# Nanobody design against an actinomycete S-adenosyl methyltransferase

Target, an S-adenosyl methyltransferase from Actinomycetes: MDRPTWAPAGVDMERPSAARVYDYWLGGSHNFAADRMLAEQALRLVPDMPEITRANRAFLRRAVRYCLDQGIRQFLDLGSGIPTVGNVHEVAQQVAPETRVVYVDSDPVAVAHSRALLEGNDLTGVVHADATRVDDVLGAPQARRLLDPDQPLAVLMVALLHFVPDSADPAGMIARYRAAGAHGSHLVISHGTDVTGPDMGRAAVKELYERSTTPLCLREPADVTALFAGYELVEPGVVYLPQWRPEETDRPEPNPERFGMLAGVGRTP

Starting nanobody, numbered sequentially along the chain: QVQLVETGGGLVQPGGSLRLSCTASGFTVKDYIATWYRQAPGKQRELVAVILSSNGKANYTDSVRGRFTISRDNTKNMVYLQMNSLKPEDTAVYYCNVMVTDSWGQGTQVTVSS

The predicted pose of the binder on its target:
Amino acid sequence: MDRPTWAPAGVDMERPSAARVYDYWLGGSHNFAADRMLAEQALRLVPDMPEITRANRAFLRRAVRYCLDQGIRQFLDLGSGIPTVGNVHEVAQQVAPETRVVYVDSDPVAVAHSRALLEGNDLTGVVHADATRVDDVLGAPQARRLLDPDQPLAVLMVALLHFVPDSADPAGMIARYRAAGAHGSHLVISHGTDVTGPDMGRAAVKELYERSTTPLCLREPADVTALFAGYELVEPGVVYLPQWRPEETDRPEPNPERFGMLAGVGRTP
Amino acid sequence: QVQLVETGGGLVQPGGSLRLSCTASGFTVKDYIATWYRQAPGKQRELVAVILSSNGKANYTDSVRGRFTISRDNTKNMVYLQMNSLKPEDTAVYYCNVMVTDSWGQGTQVTVSS
């Protein structure tokens, strides 16, 4: 199979990656045949997947706007994925042009596309790293240049931690990122859950992801809430994705648990 | 070439039973998630039943839970849907799908009518 011109040399085109599958559901073109096959199989089991993906992106934008309103001017976007519309720097720099954003992803396609998009934006940086390797992320030249430890920092873990098993100590990872910013720093999480909802295909989707580079580690609401240790939860706390501070123009979601995703924002006291 | 062929549909009275069969060729069904879908006239195709490859656990849409049973026979490379206590609203074309291909077969018609 010929490697597309946009694909970095050496990328594994035969194993699906979460970032490229997510790109497919959003209508993107930076994905390979293996990613598209897994994405289509997931759609057969959970037809709402593109809507869920778009709702996750909408939550990210709402959380970023909230953080800006709280005075945050620097963001660390962990597991940032392949750029789409409404990226963190676009939302933030439109409101506050001085805002700095560091994007972190382990997928080589996500990194390559992000670097191309962000060329010429000195207030952004892209780190190719595993987010669980905190020292690699915070020690990267881009992070050292852009992030000031004496200022509040928003750390974004949106659709990330469900790829981090308990054995990789997500609580310890979060504590280390919490230490990277000053008082008033924020933690933003969205996380897959299997506790409720009528989605009969959810266990099957988890099984599909066993074939990818990133198996799924779903968590119950109480376990997601516990990840905010050291933070005060911002009202309404940990809720289903569409329930986190919807805009006044949004329609109320009658069945929010069908999204299979939890969302929350915490602030350091 | 991966192929799935559905059989066993037909006309049945309300309260009756049918067993649908899905014959697989070109791959081994035990390695993949297997599903049954149905499409009634004028409606979208809906997932009816799923059986996992990893542990063989099954799940069902609420409207058929307790009446339908998905199973597979790995020695015959087949997937089944046992349909009991059939209702007129179960009338549809039924499709087997195994998570190795993105293609659909012709399906098998089930009609529940007095």
């Amino acid at each position: 199979m010929d490697r597309p011109t946009w694909a970095p040399a050496g990328v594994d085109m035969e194993r699906p990656s979460a970032a490229r599958v997510y790109d497919y559901w959003l209508g993107g073109s930076h994905n390979f045949a293996a990613d598209r096959m897994l994405a289509e199989q997931a759609l057969r089991l959970v037809p709402d997947m593109p809507e869920i993906t778009r709702a996750n992106r909408a939550f990210l934008r709402r959380a970023v706007r909230y953080c800006l309103d709280q005075g945050i001017r620097q963001f660390l976007d962990l597991g940032s994925g392949i750029p789409t519309v409404g990226n963190v720097h676009e939302v933030a720099q439109q409101v506050a042009p001085e805002t700095r954003v560091v994007y972190v992803d382990s997928d080589p396609v996500a990194v390559a596309h992000s670097r191309a998009l962000l060329e010429g934006n000195d207030l952004t940086g892209v780190v190719h790293a595993d987010a669980t390797r905190v020292d690699d992320v915070l020690g990267a030249p881009q992070a050292r240049r852009l992030l000031d430890p004496d200022q509040p920092l928003a750390v974004l873990m949106v659709a990330l931690l469900h790829f981090v098993p308990d054995s990789a100590d997500p609580a310890g990872m979060i504590a280390r990122y919490r230490a990277a910013g000053a008082h008033g720093s924020h933690l933003v999480i969205s996380h897959g859950t299997d506790v409720t909802g009528p989605d009969m295909g959810r266990a099957a989707v988890k099984e599909l992801y066993e074939r990818s580079t990133t198996p799924l580690c779903l968590r119950e609401p109480a376990d997601v809430t516990a990840l905010f240790a050291g933070y005060e939860l911002v009202e309404p706390g940990v809720v289903y994705l569409p329930q986190w501070r919807p805009e006044e123009t949004d329609r109320p979601e009658p069945n929010p648990e069908r999204f299979g995703m939890l969302a929350g924002v915490g602030r350091t006291p | 070439q991966v192929q799935l062929v559905e059989t066993g549909g037909g006309l049945v009275q309300p309260g009756g039973s049918l067993r649908l069969s899905c014959t697989a060729s070109g791959f081994t069904v035990k390695d993949y998630i297997a599903t049954w879908y149905r499409q009634a006239p004028g409606k979208q195709r809906e997932l009816v039943a799923v059986i996992l490859s990893s542990n063989g656990k099954a799940n069902y849409t609420d409207s058929v839970r307790g009446r339908f049973t998905i199973s597979r026979d790995n020695t015959k490379n087949m997937v089944y849907l046992q349909m009991n206590s059939l209702k007129p609203e179960d009338t549809a074309v039924y499709y087997c799908n195994v998570m190795v291909t993105d293609s659909w077969g012709q399906g098998t018609q089930v009609t529940v009518s007095s």

All structures and binding outcomes here were computed predictions, with nothing measured in the lab.

## 1. V98R

The CDR3 mutation V98R ranked far worse than the starting design, which remained the current lead. V98 had made no stable contact with the target, yet with arginine the nanobody could not be placed reliably. No lost contact at this position explained that, though a long, charged side chain may have disturbed the base of the loop.

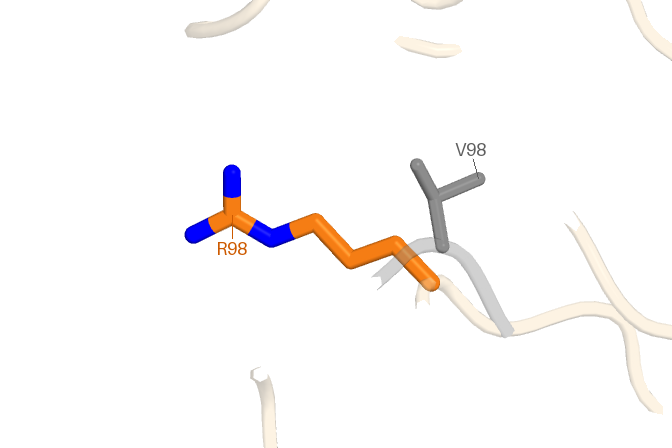
V98R overlaid on the earlier pose, with the old side chain gray, the new one orange and no target residue (blue in other close-ups) near enough to draw. These views use one predicted model apiece and draw its polar contacts as dashes; the discussion ignores those that don't recur across predictions.

## 2. I33K and M99E

Pairing I33K in CDR1 with M99E in CDR3 was predicted to impair binding severely. I33 had rested against target A204, E207 and L208, and M99 against target Q41 and L45. The candidate had no dependable pose, plausibly because charges had replaced two hydrophobic side chains at partly nonpolar surfaces.

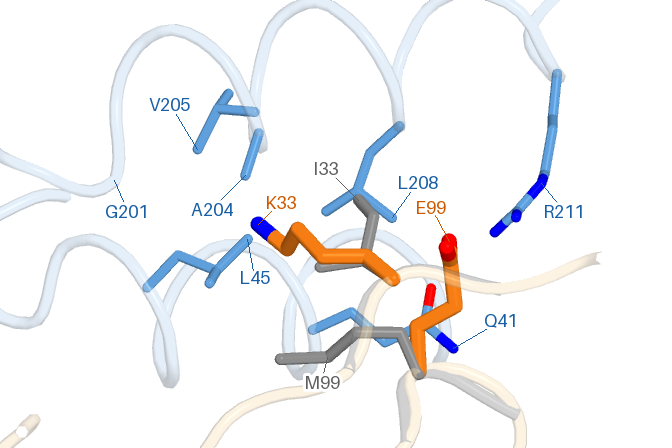
I33K and M99E overlaid on the earlier pose, near target Q41, L45, A204 and L208.

## 3. I33N and S53D

With I33N in CDR1 and S53D in CDR2, the candidate ranked far worse. Its binding mode was too uncertain to assign contacts. Asparagine was a poor substitute for isoleucine's hydrophobic surface, and S53 had hydrogen-bonded to target E207, which an aspartate could repel. Either change might have been responsible.

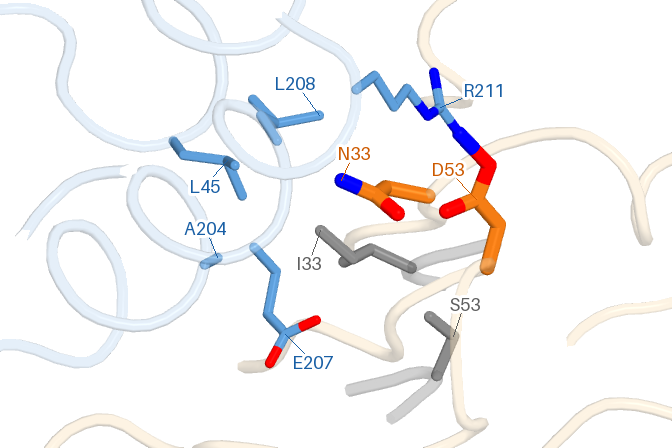
I33N and S53D with target A204, E207 and L208.

## 4. S54K and T101D

S54K in CDR2 and T101D in CDR3 together ranked better, and this candidate became the current lead. S54 had hydrogen-bonded to target E207, whereas K54 lay against it, bringing positive charge to an acidic stretch of helix. T101 had only grazed target R44, while D101 formed a backbone hydrogen bond with it. Both charges suited their surroundings, but their contributions could not be separated here.

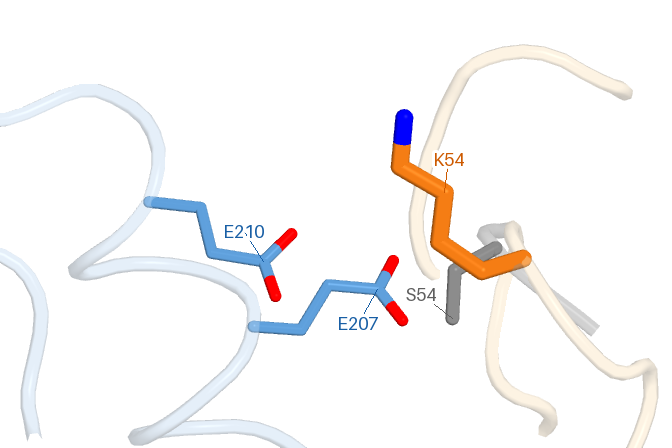
S54K with target E207 and E210.

## 5. A58Q and D102L

Predicted binding improved with A58Q in CDR2 and D102L in CDR3, and both were carried forward. Neither residue at position 58 held a contact with the target. L102 gave up the aspartate's salt bridge to target R44, but nestled against M37, E40, Q41 and R44 and hydrogen-bonded to R44 through its backbone. The nanobody's M99 and D101 lost their R44 contacts. Broader packing may have outweighed these losses, although A58Q could have contributed indirectly.

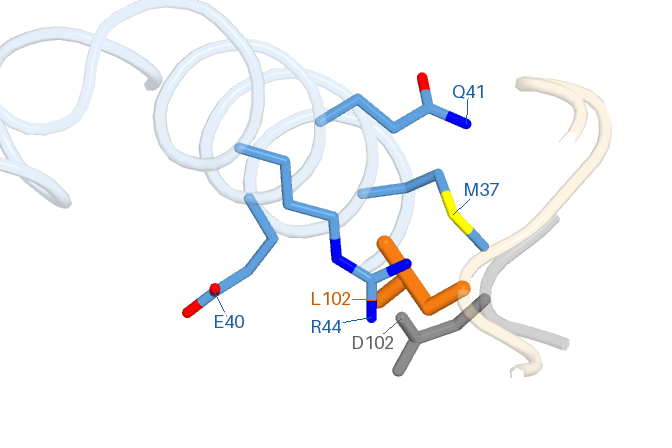
D102L with target M37, E40, Q41 and R44.

## 6. T35I and L52M

The combination of T35I in CDR1 and L52M in CDR2 ranked far below the current lead. I35 pressed against target L45, which threonine had only brushed. M52 kept leucine's contacts with target A203 and A204 and added E207, while M99 regained target R44. These added contacts did not account for the decline.

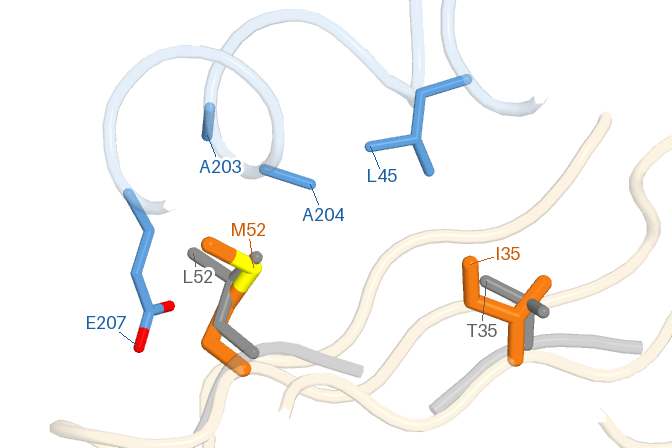
T35I and L52M with target L45, A203, A204 and E207.

## 7. N97D and V100F

Two CDR3 mutations, N97D and V100F, were predicted to improve binding and gave the next lead. N97 had scarcely reached target R44, but D97 formed a salt bridge with it, restoring an acidic partner for that arginine. F100 only skimmed target M37 and Q41, much as valine had skimmed Q41. Elsewhere, V50 gained packing with target M200, and M99 with target R44.

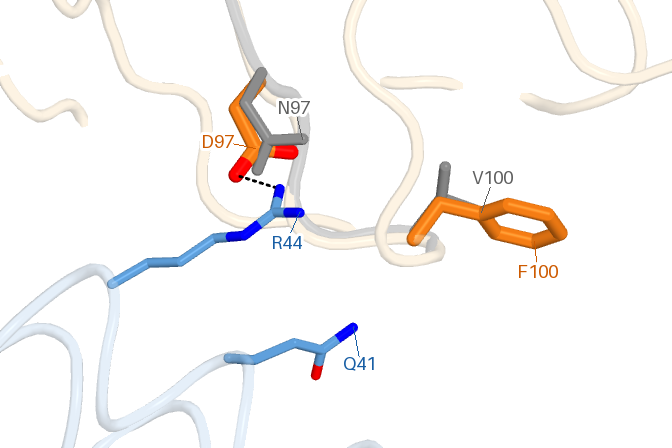
N97D and V100F with target Q41 and R44.

## 8. T35D and K54R

T35D in CDR1 combined with K54R in CDR2 ranked far worse. Like threonine, D35 made only marginal contact with target L45, but it put a charge near that hydrophobic residue. In the current lead, K54 lay along target E207 and E210 and formed a salt bridge with E210. R54 contacted only E207, so keeping the positive charge had not preserved the bridge. Either mutation could have caused the drop.

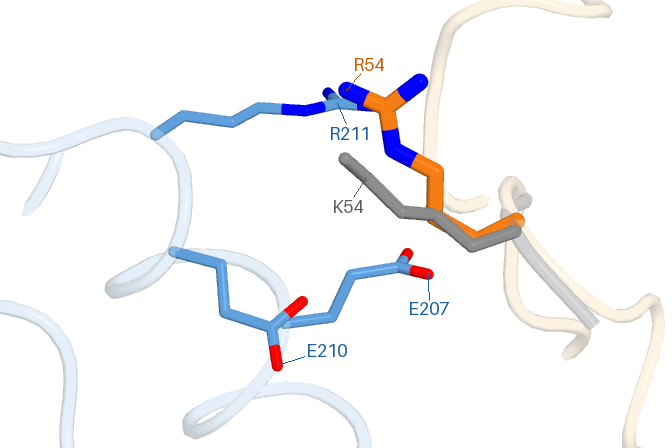
K54R with target E207, E210 and R211.

## 9. F100V

Reverting CDR3 position 100 with F100V left the ranking essentially unchanged, and the current lead kept F100. Both side chains made only glancing contact with target M37 and Q41. The aromatic ring therefore appeared dispensable, suggesting that N97D had supplied the gain in candidate 7.

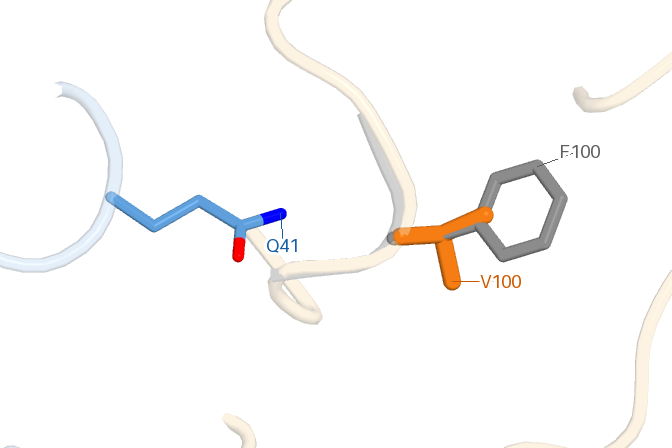
F100V with target Q41.

## 10. S53G and M99L

S53G in CDR2 with M99L in CDR3 made little difference to predicted binding, and neither was adopted. G53 lost serine's side-chain hydrogen bond to target E207 but kept the backbone one, and K54 stopped packing against E207. L99 retained methionine's packing with target Q41 and L45 and its backbone bond to Q41, while losing R44 and R211. Backbone bonding at 53 and a hydrophobic residue at 99 seemed sufficient.

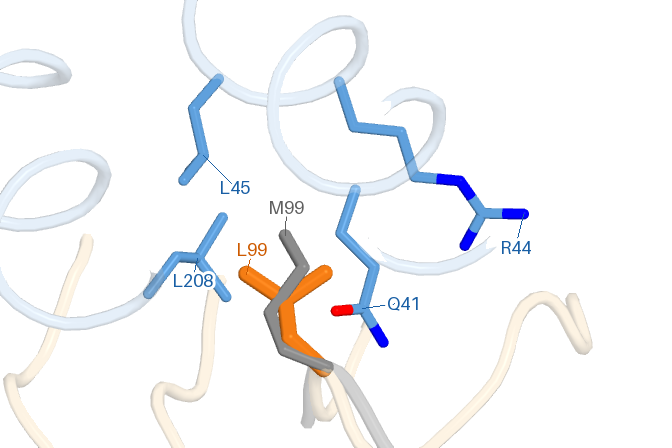
M99L with target Q41, R44, L45 and L208.

## 11. V50I and D101M

The candidate carrying V50I in CDR2 and D101M in CDR3 ranked much worse. I50 added target A204 to valine's contact with M200, but framework L47 lost its packing against target L45. D101 had lightly touched target M37, Q41 and R44, and M101 grazed only R44. Crowding by isoleucine or the removal of a negative charge near R44 might have been to blame.

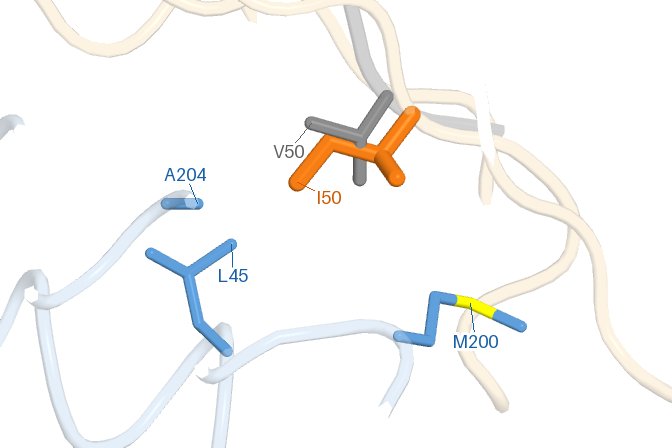
V50I with target L45, M200 and A204.

## 12. Y32W

On its own, the CDR1 mutation Y32W ranked better and was taken into the current lead. Y32 had leaned on target R211, whereas W32 made no lasting contact with the target. Three other nanobody residues gained contacts: L52 with target E207, the F100 backbone with Q41, and D101 with M37. M99 lost its packing with R44. The benefit was probably indirect, perhaps because the larger ring changed how the loops settled.

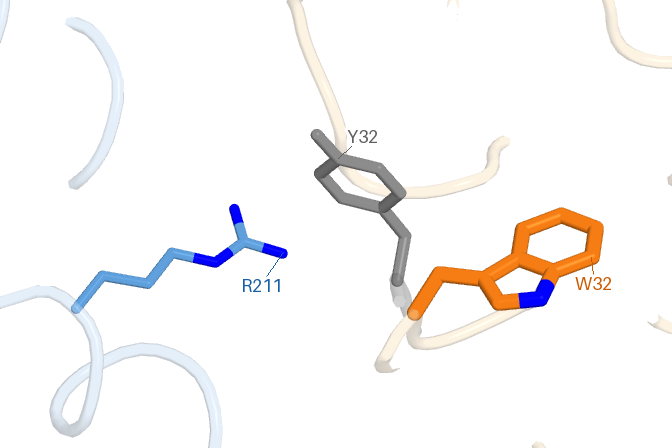
Y32W with target R211.

## 13. I33L and F100Y

I33L in CDR1 and F100Y in CDR3 were together predicted to impair binding. L33 touched the same target residues as isoleucine: A204, E207 and L208. Y100 lost the backbone hydrogen bond to target Q41, while W32 picked up target R211 and M99 regained R44. The lost bond or leucine's different branching could have accounted for the poorer rank.

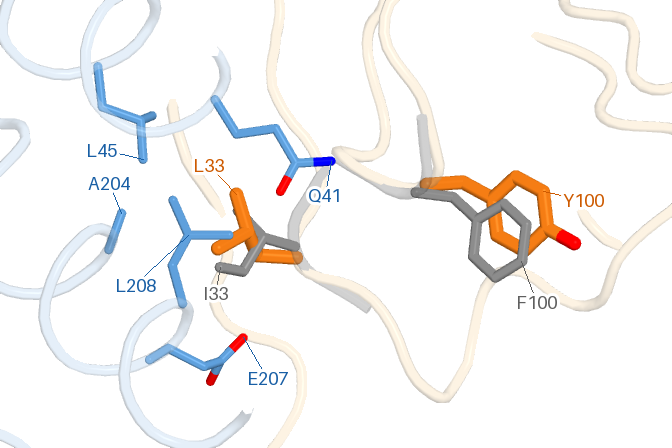
I33L and F100Y with target Q41, A204, E207 and L208.

## 14. L102N and S103N

The neighboring CDR3 mutations L102N and S103N ranked far worse. N102 touched target M37 and hydrogen-bonded to R44, but lacked leucine's packing against E40 and R44. N103 lost serine's faint contact with R44. The backbone bonds from M99 to target R211 and from F100 to Q41 also disappeared, although D101 gained one to R44. The result fitted a preference for hydrophobic packing at 102, without isolating it.

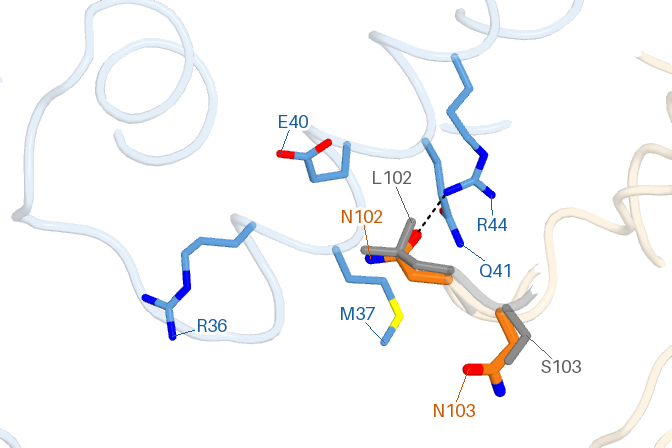
L102N and S103N with target M37, E40, Q41 and R44.

## 15. K54S

Restoring the original CDR2 serine with K54S sharply impaired predicted binding. S54 hydrogen-bonded to target E207 through both backbone and side chain, but lost lysine's packing there and its salt bridge to E210. CDR3 also shed contacts with target M37, Q41 and R211. This single mutation showed that K54 mattered in the current lead, probably through its reach and charge.

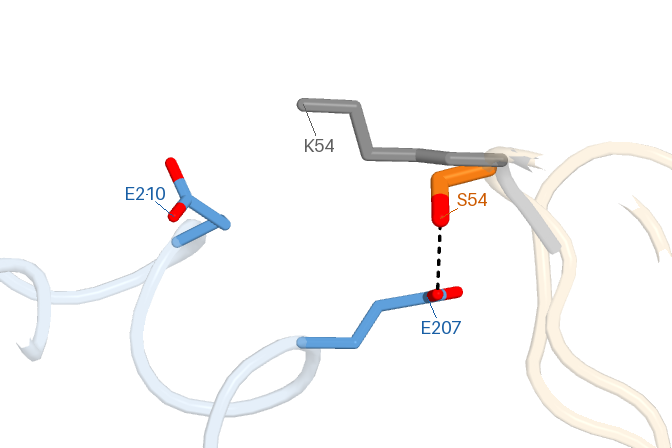
K54S with target E207 and E210.

## 16. I33L and L52R

Combining I33L in CDR1 with L52R in CDR2 gave a far worse ranking. L33 traded target L208 for L45. R52 formed a salt bridge with target E207 but abandoned leucine's packing against A203, A204 and E207. Meanwhile K54 lost both its backbone bond to E207 and its bridge to E210. The new ion pair apparently could not make up for the disruption around it.

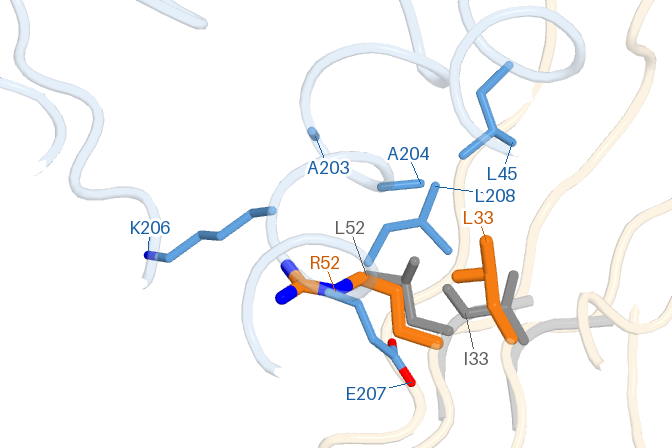
I33L and L52R with target L45, A203, A204, E207 and L208.

## 17. S53A and K54S

The CDR2 pair S53A and K54S ranked far worse than the current lead. A53 kept only the backbone hydrogen bond to target E207, and S54 again bonded to E207 without lysine's bridge to E210. Since K54S alone had already caused a large drop, this candidate said little about alanine at 53.

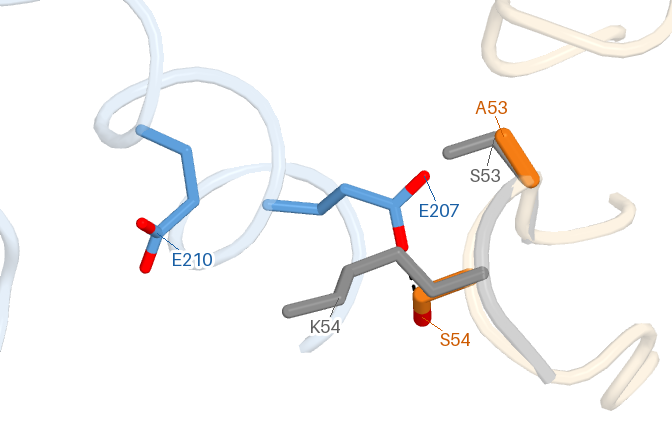
S53A and K54S with target E207 and E210.

## Final design

Candidate 12 was the best overall, ranking far better than the start with a confidently predicted interface. It carried Y32W, S54K, A58Q, N97D, V100F, T101D and D102L.

Final sequence: QVQLVETGGGLVQPGGSLRLSCTASGFTVKDWIATWYRQAPGKQRELVAVILSKNGKQNYTDSVRGRFTISRDNTKNMVYLQMNSLKPEDTAVYYCDVMFDLSWGQGTQVTVSS

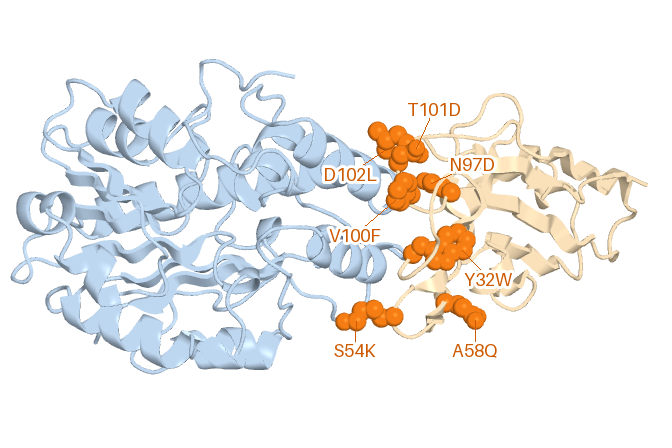
The final complex, with the target pale blue, the nanobody pale orange and side chains that differ from the start as orange spheres.

## What the predictions favored

Along the target helix spanning M37 to L45, the predictions favored surrounding R44 with both charge and packing. Nanobody D97 supplied the salt bridge, L102 covered target M37, E40 and R44, and framework Y37 and W104 also lay against R44. A hydrophobic residue at 99, methionine or leucine, suited target Q41 and L45. Position 100 contributed mainly its backbone.

Along the helix spanning A203 to R211, they favored hydrophobic I33 and L52 over target A204, a backbone hydrogen bond from position 53 to E207, and lysine at 54 reaching E210. Nanobody L47 and N59 covered nearby target M200, and tryptophan at 32 seemed to help indirectly.

The clearest changes to avoid were V98R and K54S, each strongly unfavorable alone. Every candidate that replaced I33, T35 or L52 also ranked worse, as did those with an acid at 53 or 99, asparagine at 102, or V50I with D101M, though all of these were tested only in pairs. Extra contacts or a new salt bridge did not by themselves ensure better predicted binding.